Designing a minibinder against a DUF7770 domain-containing protein from Agaricus bisporus

Target sequence: MPIDLSGFETSGYDSTFENSELGSFVVSTTPVLNSNPPIHHWRASALYKINEETRSTVLDACTGPGTEFPDNMIIKVTNKDFDMVPEATIQWVYDSFSDREPRVTLKQILELMVSYKMHAFRSDKNGHGCLTWVSGLLIVLERRGILPAGSYEEVKKVAEKAGLRGRVPGDCDDTRNADFIYPGIF

Starting binder sequence: MSEERREKLREIFRFALANPAPFTVRDDDGEPVLIRRPGVLIIAGDDASYERLARAYDEARRR

Co-folded model of the target and the binder:
Amino acid sequence: MPIDLSGFETSGYDSTFENSELGSFVVSTTPVLNSNPPIHHWRASALYKINEETRSTVLDACTGPGTEFPDNMIIKVTNKDFDMVPEATIQWVYDSFSDREPRVTLKQILELMVSYKMHAFRSDKNGHGCLTWVSGLLIVLERRGILPAGSYEEVKKVAEKAGLRGRVPGDCDDTRNADFIYPGIF
Amino acid sequence: MSEERREKLREIFRFALANPAPFTVRDDDGEPVLIRRPGVLIIAGDDASYERLARAYDEARRR
Repeated sequence: MPIDLSGFETSGYDSTFENSELGSFVVSTTPVLNSNPPIHHWRASALYKINEETRSTVLDACTGPGTEFPDNMIIKVTNKDFDMVPEATIQWVYDSFSDREPRVTLKQILELMVSYKMHAFRSDKNGHGCLTWVSGLLIVLERRGILPAGSYEEVKKVAEKAGLRGRVPGDCDDTRNADFIYPGIF
Repeated sequence: MSEERREKLREIFRFALANPAPFTVRDDDGEPVLIRRPGVLIIAGDDASYERLARAYDEARRR
């Protein structure tokens, strides 16, 4: 039975891969062009193999089309035919799923996103929220034993150090979302 | 990001994934730029830090 992803943006999602066993979970960034101060867009990706080729499902919290904030973000779930997002810088990877029993599937990640209502995420007043969304997902996965203890704090430290010449990513600096309290995350 | 930089980052990522034994690559100032621990890989970099990462990686590959 395919997972019900109502509320997520799924035009690029193909449920035939949902039972794929994960090899890696990746956190990555792309710089936001012309941002001032400089900010980065954060994404999460689940990686798995299909016929010996690594593929991914990219989990991407995007600002919606409106111009008034805070507003609902659009949470995209998209299958890709690559192991590394071509335009992104990798920041953090967990890659030991294959050493574990029971194996973790893409479906399990998506089920947790549904269970914690992660489609219902709102941006801050500047329209930002991608790092906060990724952080919420990491917290959920860590608490449910899918990622090792300390994964969220490790990514948080990377986010604080990552940046152009001492800057932190924009989502990390937004104190209005610093203590993310969205229902379904905690 | 240039295509050359993309290909270098992809090379570094694939090398790190193929090498699960712990290691740390450091830049000229001694700061970690690539950290492999059991089950976890951290790559310290964005476009601004690319040259530090690439140089440190290339030097580590030469040993």

All structures and binding outcomes here are computed predictions, and none comes from an experiment.

What happens with F13A, in the binder's first helix? Prediction: binding is essentially unchanged. The phenylalanine rests against target M84, whereas alanine only grazes target V85. Giving up an aromatic ring at so little cost suggests that this contact contributes little in the starting design, which remains the incumbent, the design to beat.

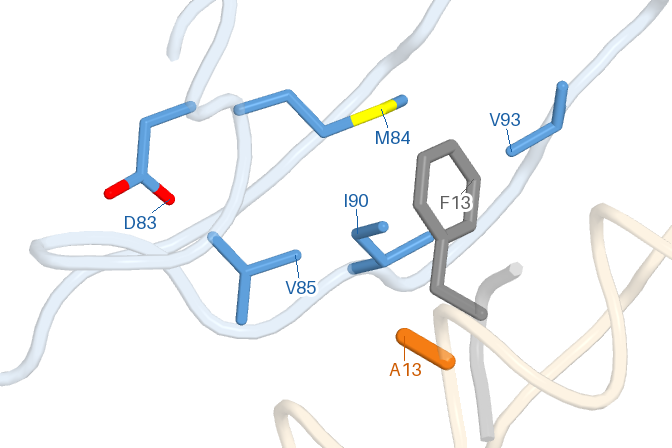
F13A near target M84 and V85, with the old side chain in gray, the new one in orange and target residues in blue. Here and below, any dashes link polar atoms that lie close in one sampled model; the text goes by what most predictions agree on, which may be fewer bonds.

How does L41Q, in the binder's third strand, fare? Prediction: a large loss. The backbone of L41 hydrogen-bonds to that of target V93, but with glutamine no reliable bound arrangement emerges. Glutamine has the same backbone groups, so the hydrophobic leucine side chain is probably what holds the strand in position to pair.

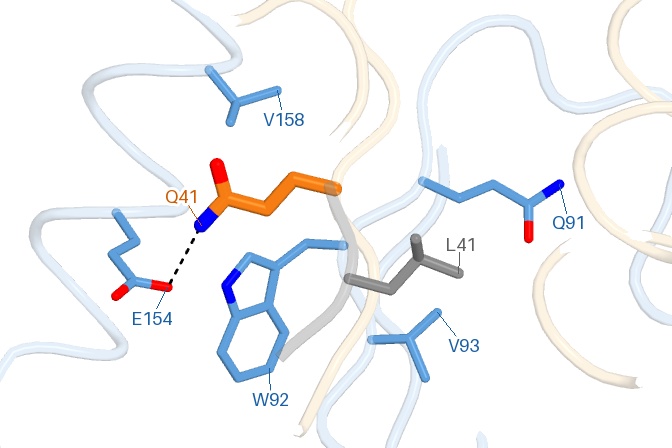
L41Q with target Q91, W92 and V93.

What does R36W do in the binder's second strand? Prediction: it binds far worse. Arginine forms a salt bridge with target D95, and the tryptophan design cannot be placed on the target with confidence. A bulky, neutral ring offers neither the charge nor the flexible reach of arginine, and either may matter here.

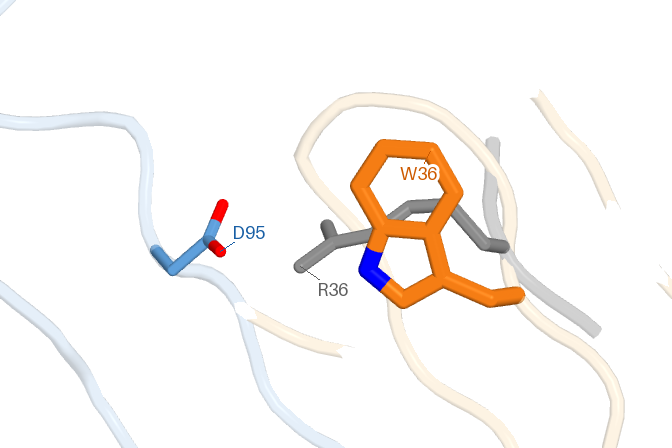
R36W beside target D95.

What about G39A, in the loop leading into the binder's third strand? Prediction: binding is greatly diminished. G39 makes a backbone hydrogen bond with target D95, while alanine leaves the binding mode uncertain. Glycine fits tight spaces and adopts backbone angles that other residues resist, so even a methyl group may disrupt this turn.

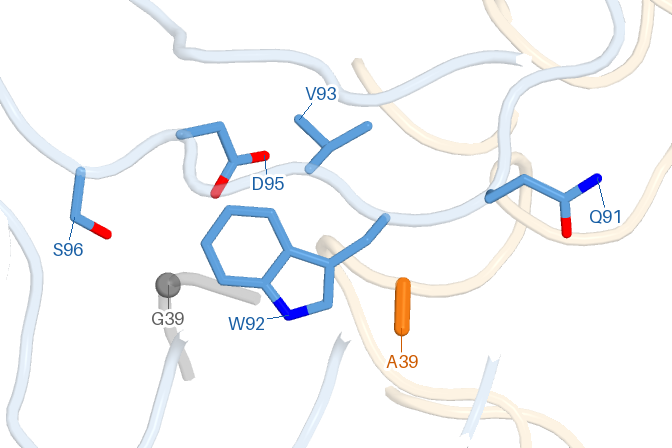
G39A laid onto the earlier design's pose, with target V93, D95 and S96.

How does the design respond to A21E, in a binder loop? Prediction: a gain, and this design becomes the incumbent. Neither alanine nor glutamate keeps up any contact with the target, so the contacts do not explain the result. An effect on the loop's shape or the binder's overall charge is possible.

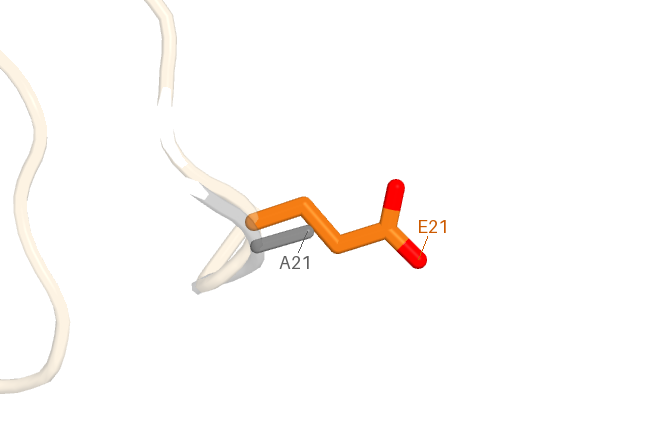
A21E, with no target residue close enough to be drawn.

What follows from G45R, just past the binder's third strand? Prediction: the design binds worse. In the incumbent, G45 and target T89 share a backbone hydrogen bond, but the arginine design has no dependable docking position. A side chain here may crowd the end of the paired strands or restrict the backbone's bend.

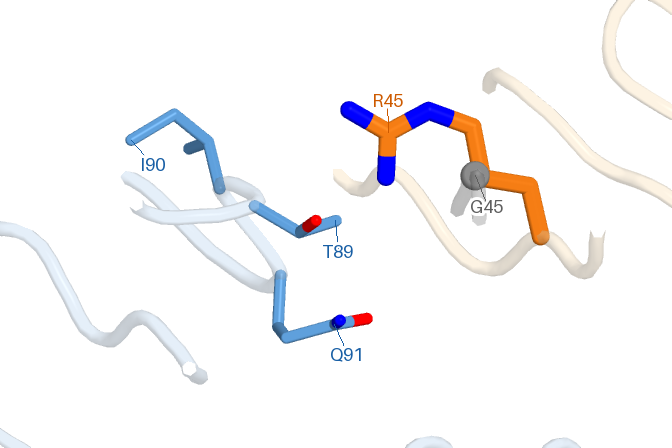
G45R with target T89, I90 and Q91.

And G45H, at the same binder position? Prediction: a large loss. Again a well-defined complex, with its backbone bond to target T89, gives way to an uncertain one. Both a flexible, charged chain and a compact ring do worse, which suggests that the position depends on glycine's small size or backbone freedom.

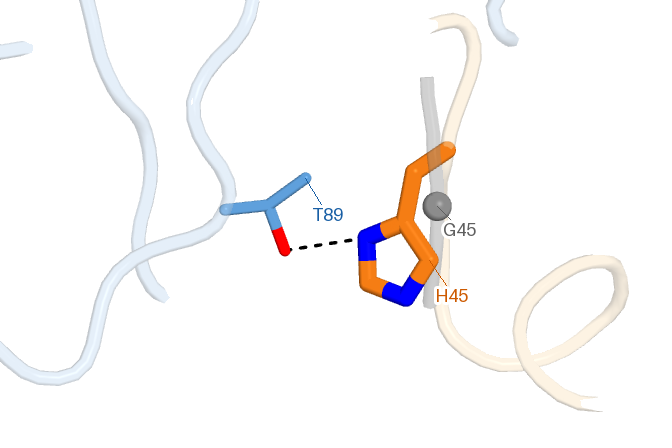
G45H beside target T89.

What is the effect of L17I, in the binder's first helix? Prediction: no appreciable change, so the incumbent stays. Leucine brushes target V93 and D95, and isoleucine brushes only D95. The residues match in size and hydrophobicity, and so light a contact seems indifferent to where the chain branches.

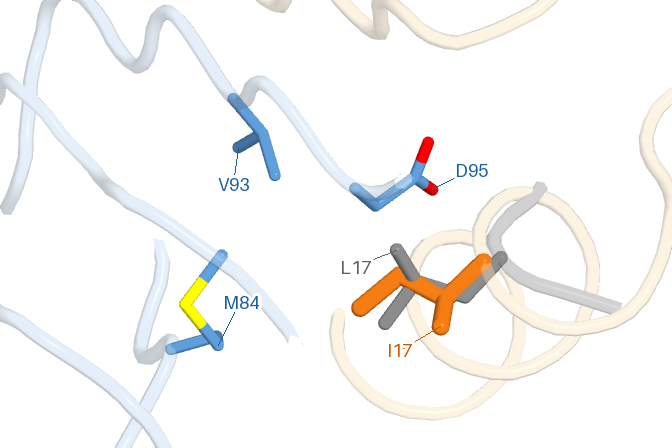
L17I with target M84, V93 and D95.

Where does F23Y, in the binder's first strand, lead? Prediction: it diminishes binding. Neither ring has a lasting contact with the target, so the interface offers no explanation. The added hydroxyl might be awkward for the binder's own packing.

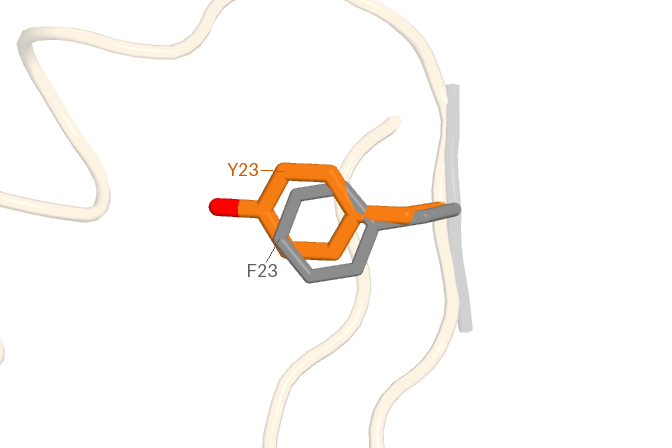
F23Y, with no target residue within drawing range.

How does V40E, in the binder's third strand, compare with the incumbent? Prediction: a loss. Valine lies against target W92. Glutamate keeps that contact and adds a hydrogen bond to W92, but brings its negative charge close to target E154.

Other contacts shift too. Binder L41 and I43 gain packing against target V93 and I90, respectively, while binder I42 loses its packing against W92 and V158, and binder R6 loses a salt bridge with E87. Charge repulsion and the disturbed hydrophobic packing plausibly outweigh the new hydrogen bond.

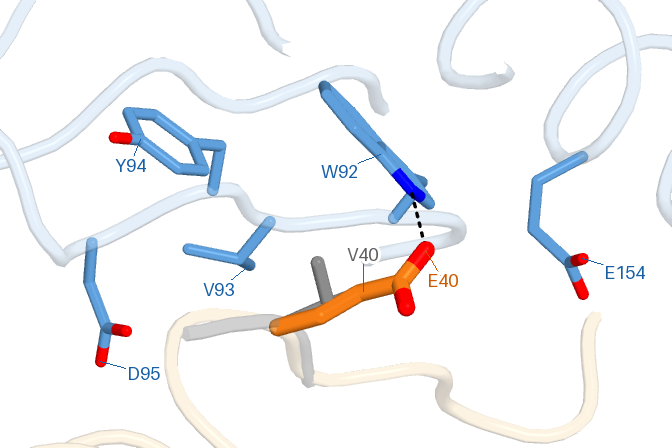
V40E with target W92 and E154.

What does G39I do to the binder loop before that strand? Prediction: the design binds much worse. Glycine's backbone bond to target D95 belongs to a clearly defined complex, and isoleucine yields none. As with alanine, the likely trouble is a side chain in a turn that cannot accommodate one.

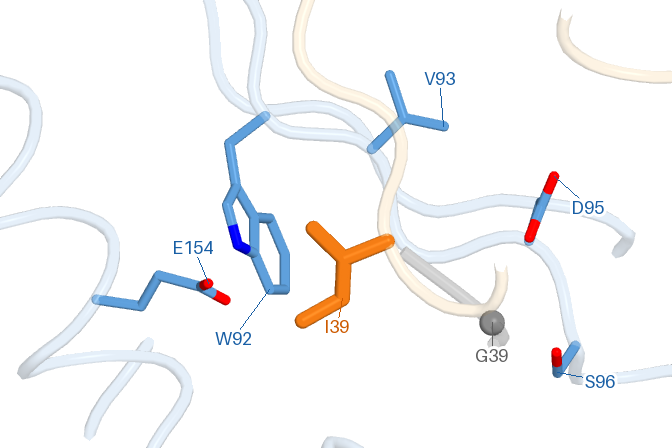
G39I laid onto the earlier design's pose, with target W92, D95 and S96.

How does A44V, near the end of the binder's third strand, turn out? Prediction: it boosts binding, giving a new incumbent that carries A21E+A44V. Alanine and valine both touch target T89 and I90 only lightly, so the contacts do not account for the gain. Valine favors strand conformations more than alanine does and may steady this segment.

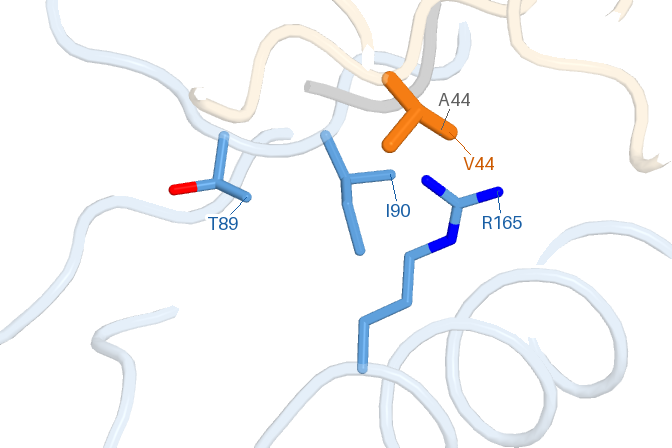
A44V with target T89, I90 and R165.

What comes of R36K in the binder's second strand? Prediction: binding is sharply diminished. Lysine keeps the salt bridge with target D95, though binder F13 loses its contact with target Q91. Taken with the tryptophan result, this suggests that the site needs more than a positive charge. Arginine's longer reach and flat guanidinium group, able to donate several hydrogen bonds, may set the geometry.

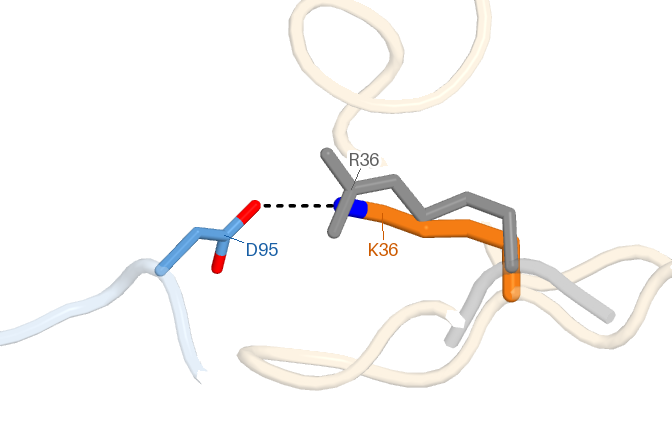
R36K beside target D95.

What happens when the binder's third strand takes L41S? Prediction: a large loss. Leucine's backbone pairs with target V93, whereas the serine design finds no convincing fit. Small serine and longer glutamine are both polar and both fare badly, supporting the inference that hydrophobic bulk keeps this strand in place.

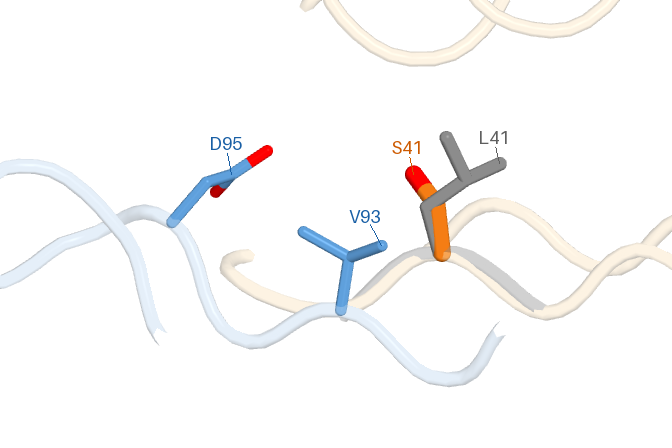
L41S with target V93 and D95.

And G39V, back in the preceding binder loop? Prediction: it binds far worse. With valine the complex is too uncertain to show the backbone bond that glycine makes with target D95. Alanine, isoleucine and valine differ in size yet share this outcome, pointing to a need for glycine itself.

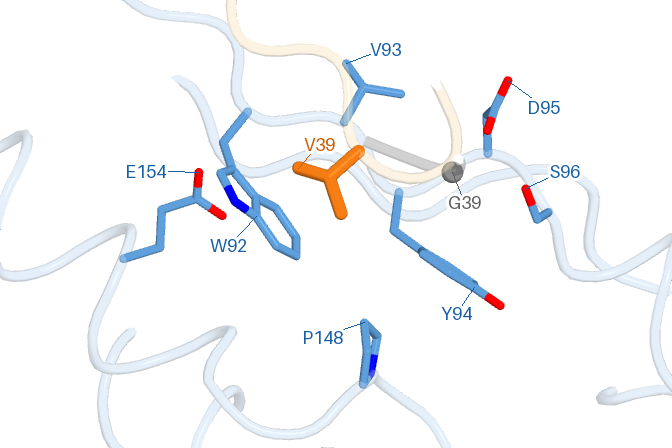
G39V with target W92, V93, D95 and S96.

How does R37H, in the binder's second strand, fare? Prediction: binding is greatly diminished. Arginine forms a salt bridge with target E154, and the histidine design has no reliable placement. Histidine is shorter and mostly uncharged at neutral pH, so it probably cannot sustain that pairing.

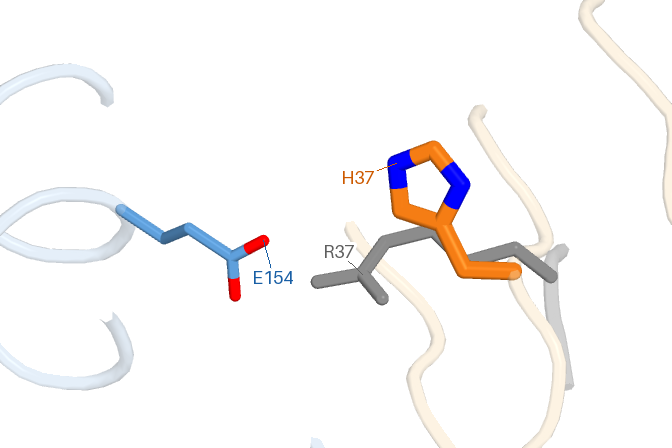
R37H beside target E154.

What does T24I do in the binder's first strand? Prediction: a gain, and this design takes over as the incumbent. Neither residue is in steady contact with the target, and binder R6 loses both its packing against target P86 and its salt bridge with E87. The contacts therefore leave the gain unexplained, although isoleucine may stabilize the binder's own sheet.

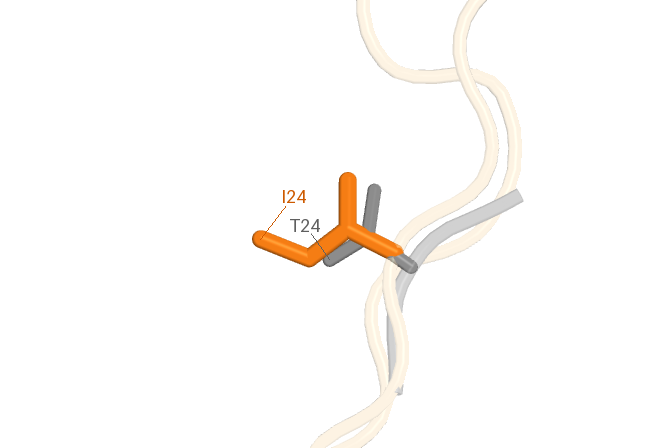
T24I, with no target residue near enough to be drawn.

The best design overall carries A21E+T24I+A44V and is predicted to bind far better than the start, with a confidently modelled interface. None of these replacements formed a clear new target contact when introduced, so they may work by supporting the binder's shape.

Final binder sequence: MSEERREKLREIFRFALANPEPFIVRDDDGEPVLIRRPGVLIIVGDDASYERLARAYDEARRR

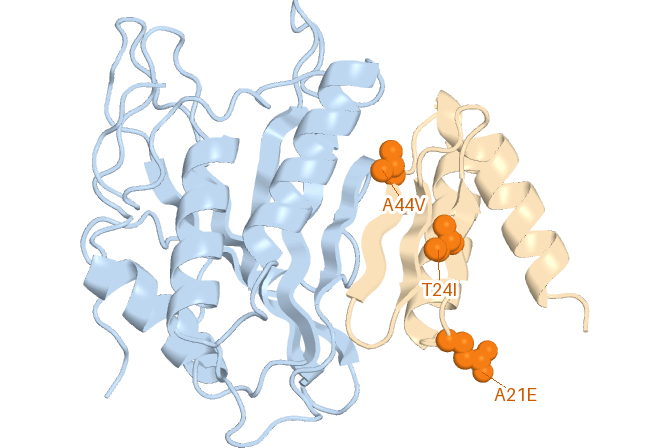
The final complex, with the target in pale blue, the binder in pale orange and the side chains that differ from the start as orange spheres.

What does this target want from a binder? The predictions favor a strand that pairs with its own, through backbone hydrogen bonds from binder G39, L41, I43 and G45 to target D95, V93, Q91 and T89, respectively. They favor glycine at both ends and hydrophobic side chains in between: leucine at 41, V40 against target W92, I42 against W92, E154 and V158, and V44, which in the final model rests against I90 and R167.

Beside that strand, they favor arginine at binder positions 36 and 37, facing target D95 and E154. The final model also pairs acidic binder residues with a basic patch on the target: D27 with R165 and R167, D29 with R165, E31 with K161, and D46 with R167. Those binder residues were never replaced, so their individual worth is untested. Away from the interface, glutamate at 21, phenylalanine at 23 and isoleucine at 24 are preferred, while helix positions 13 and 17 tolerate the replacements tried.

The predictions argue against side chains at binder positions 39 and 45, polar residues at 41, a negative charge at 40 near target E154, and giving up either arginine, even for lysine at 36.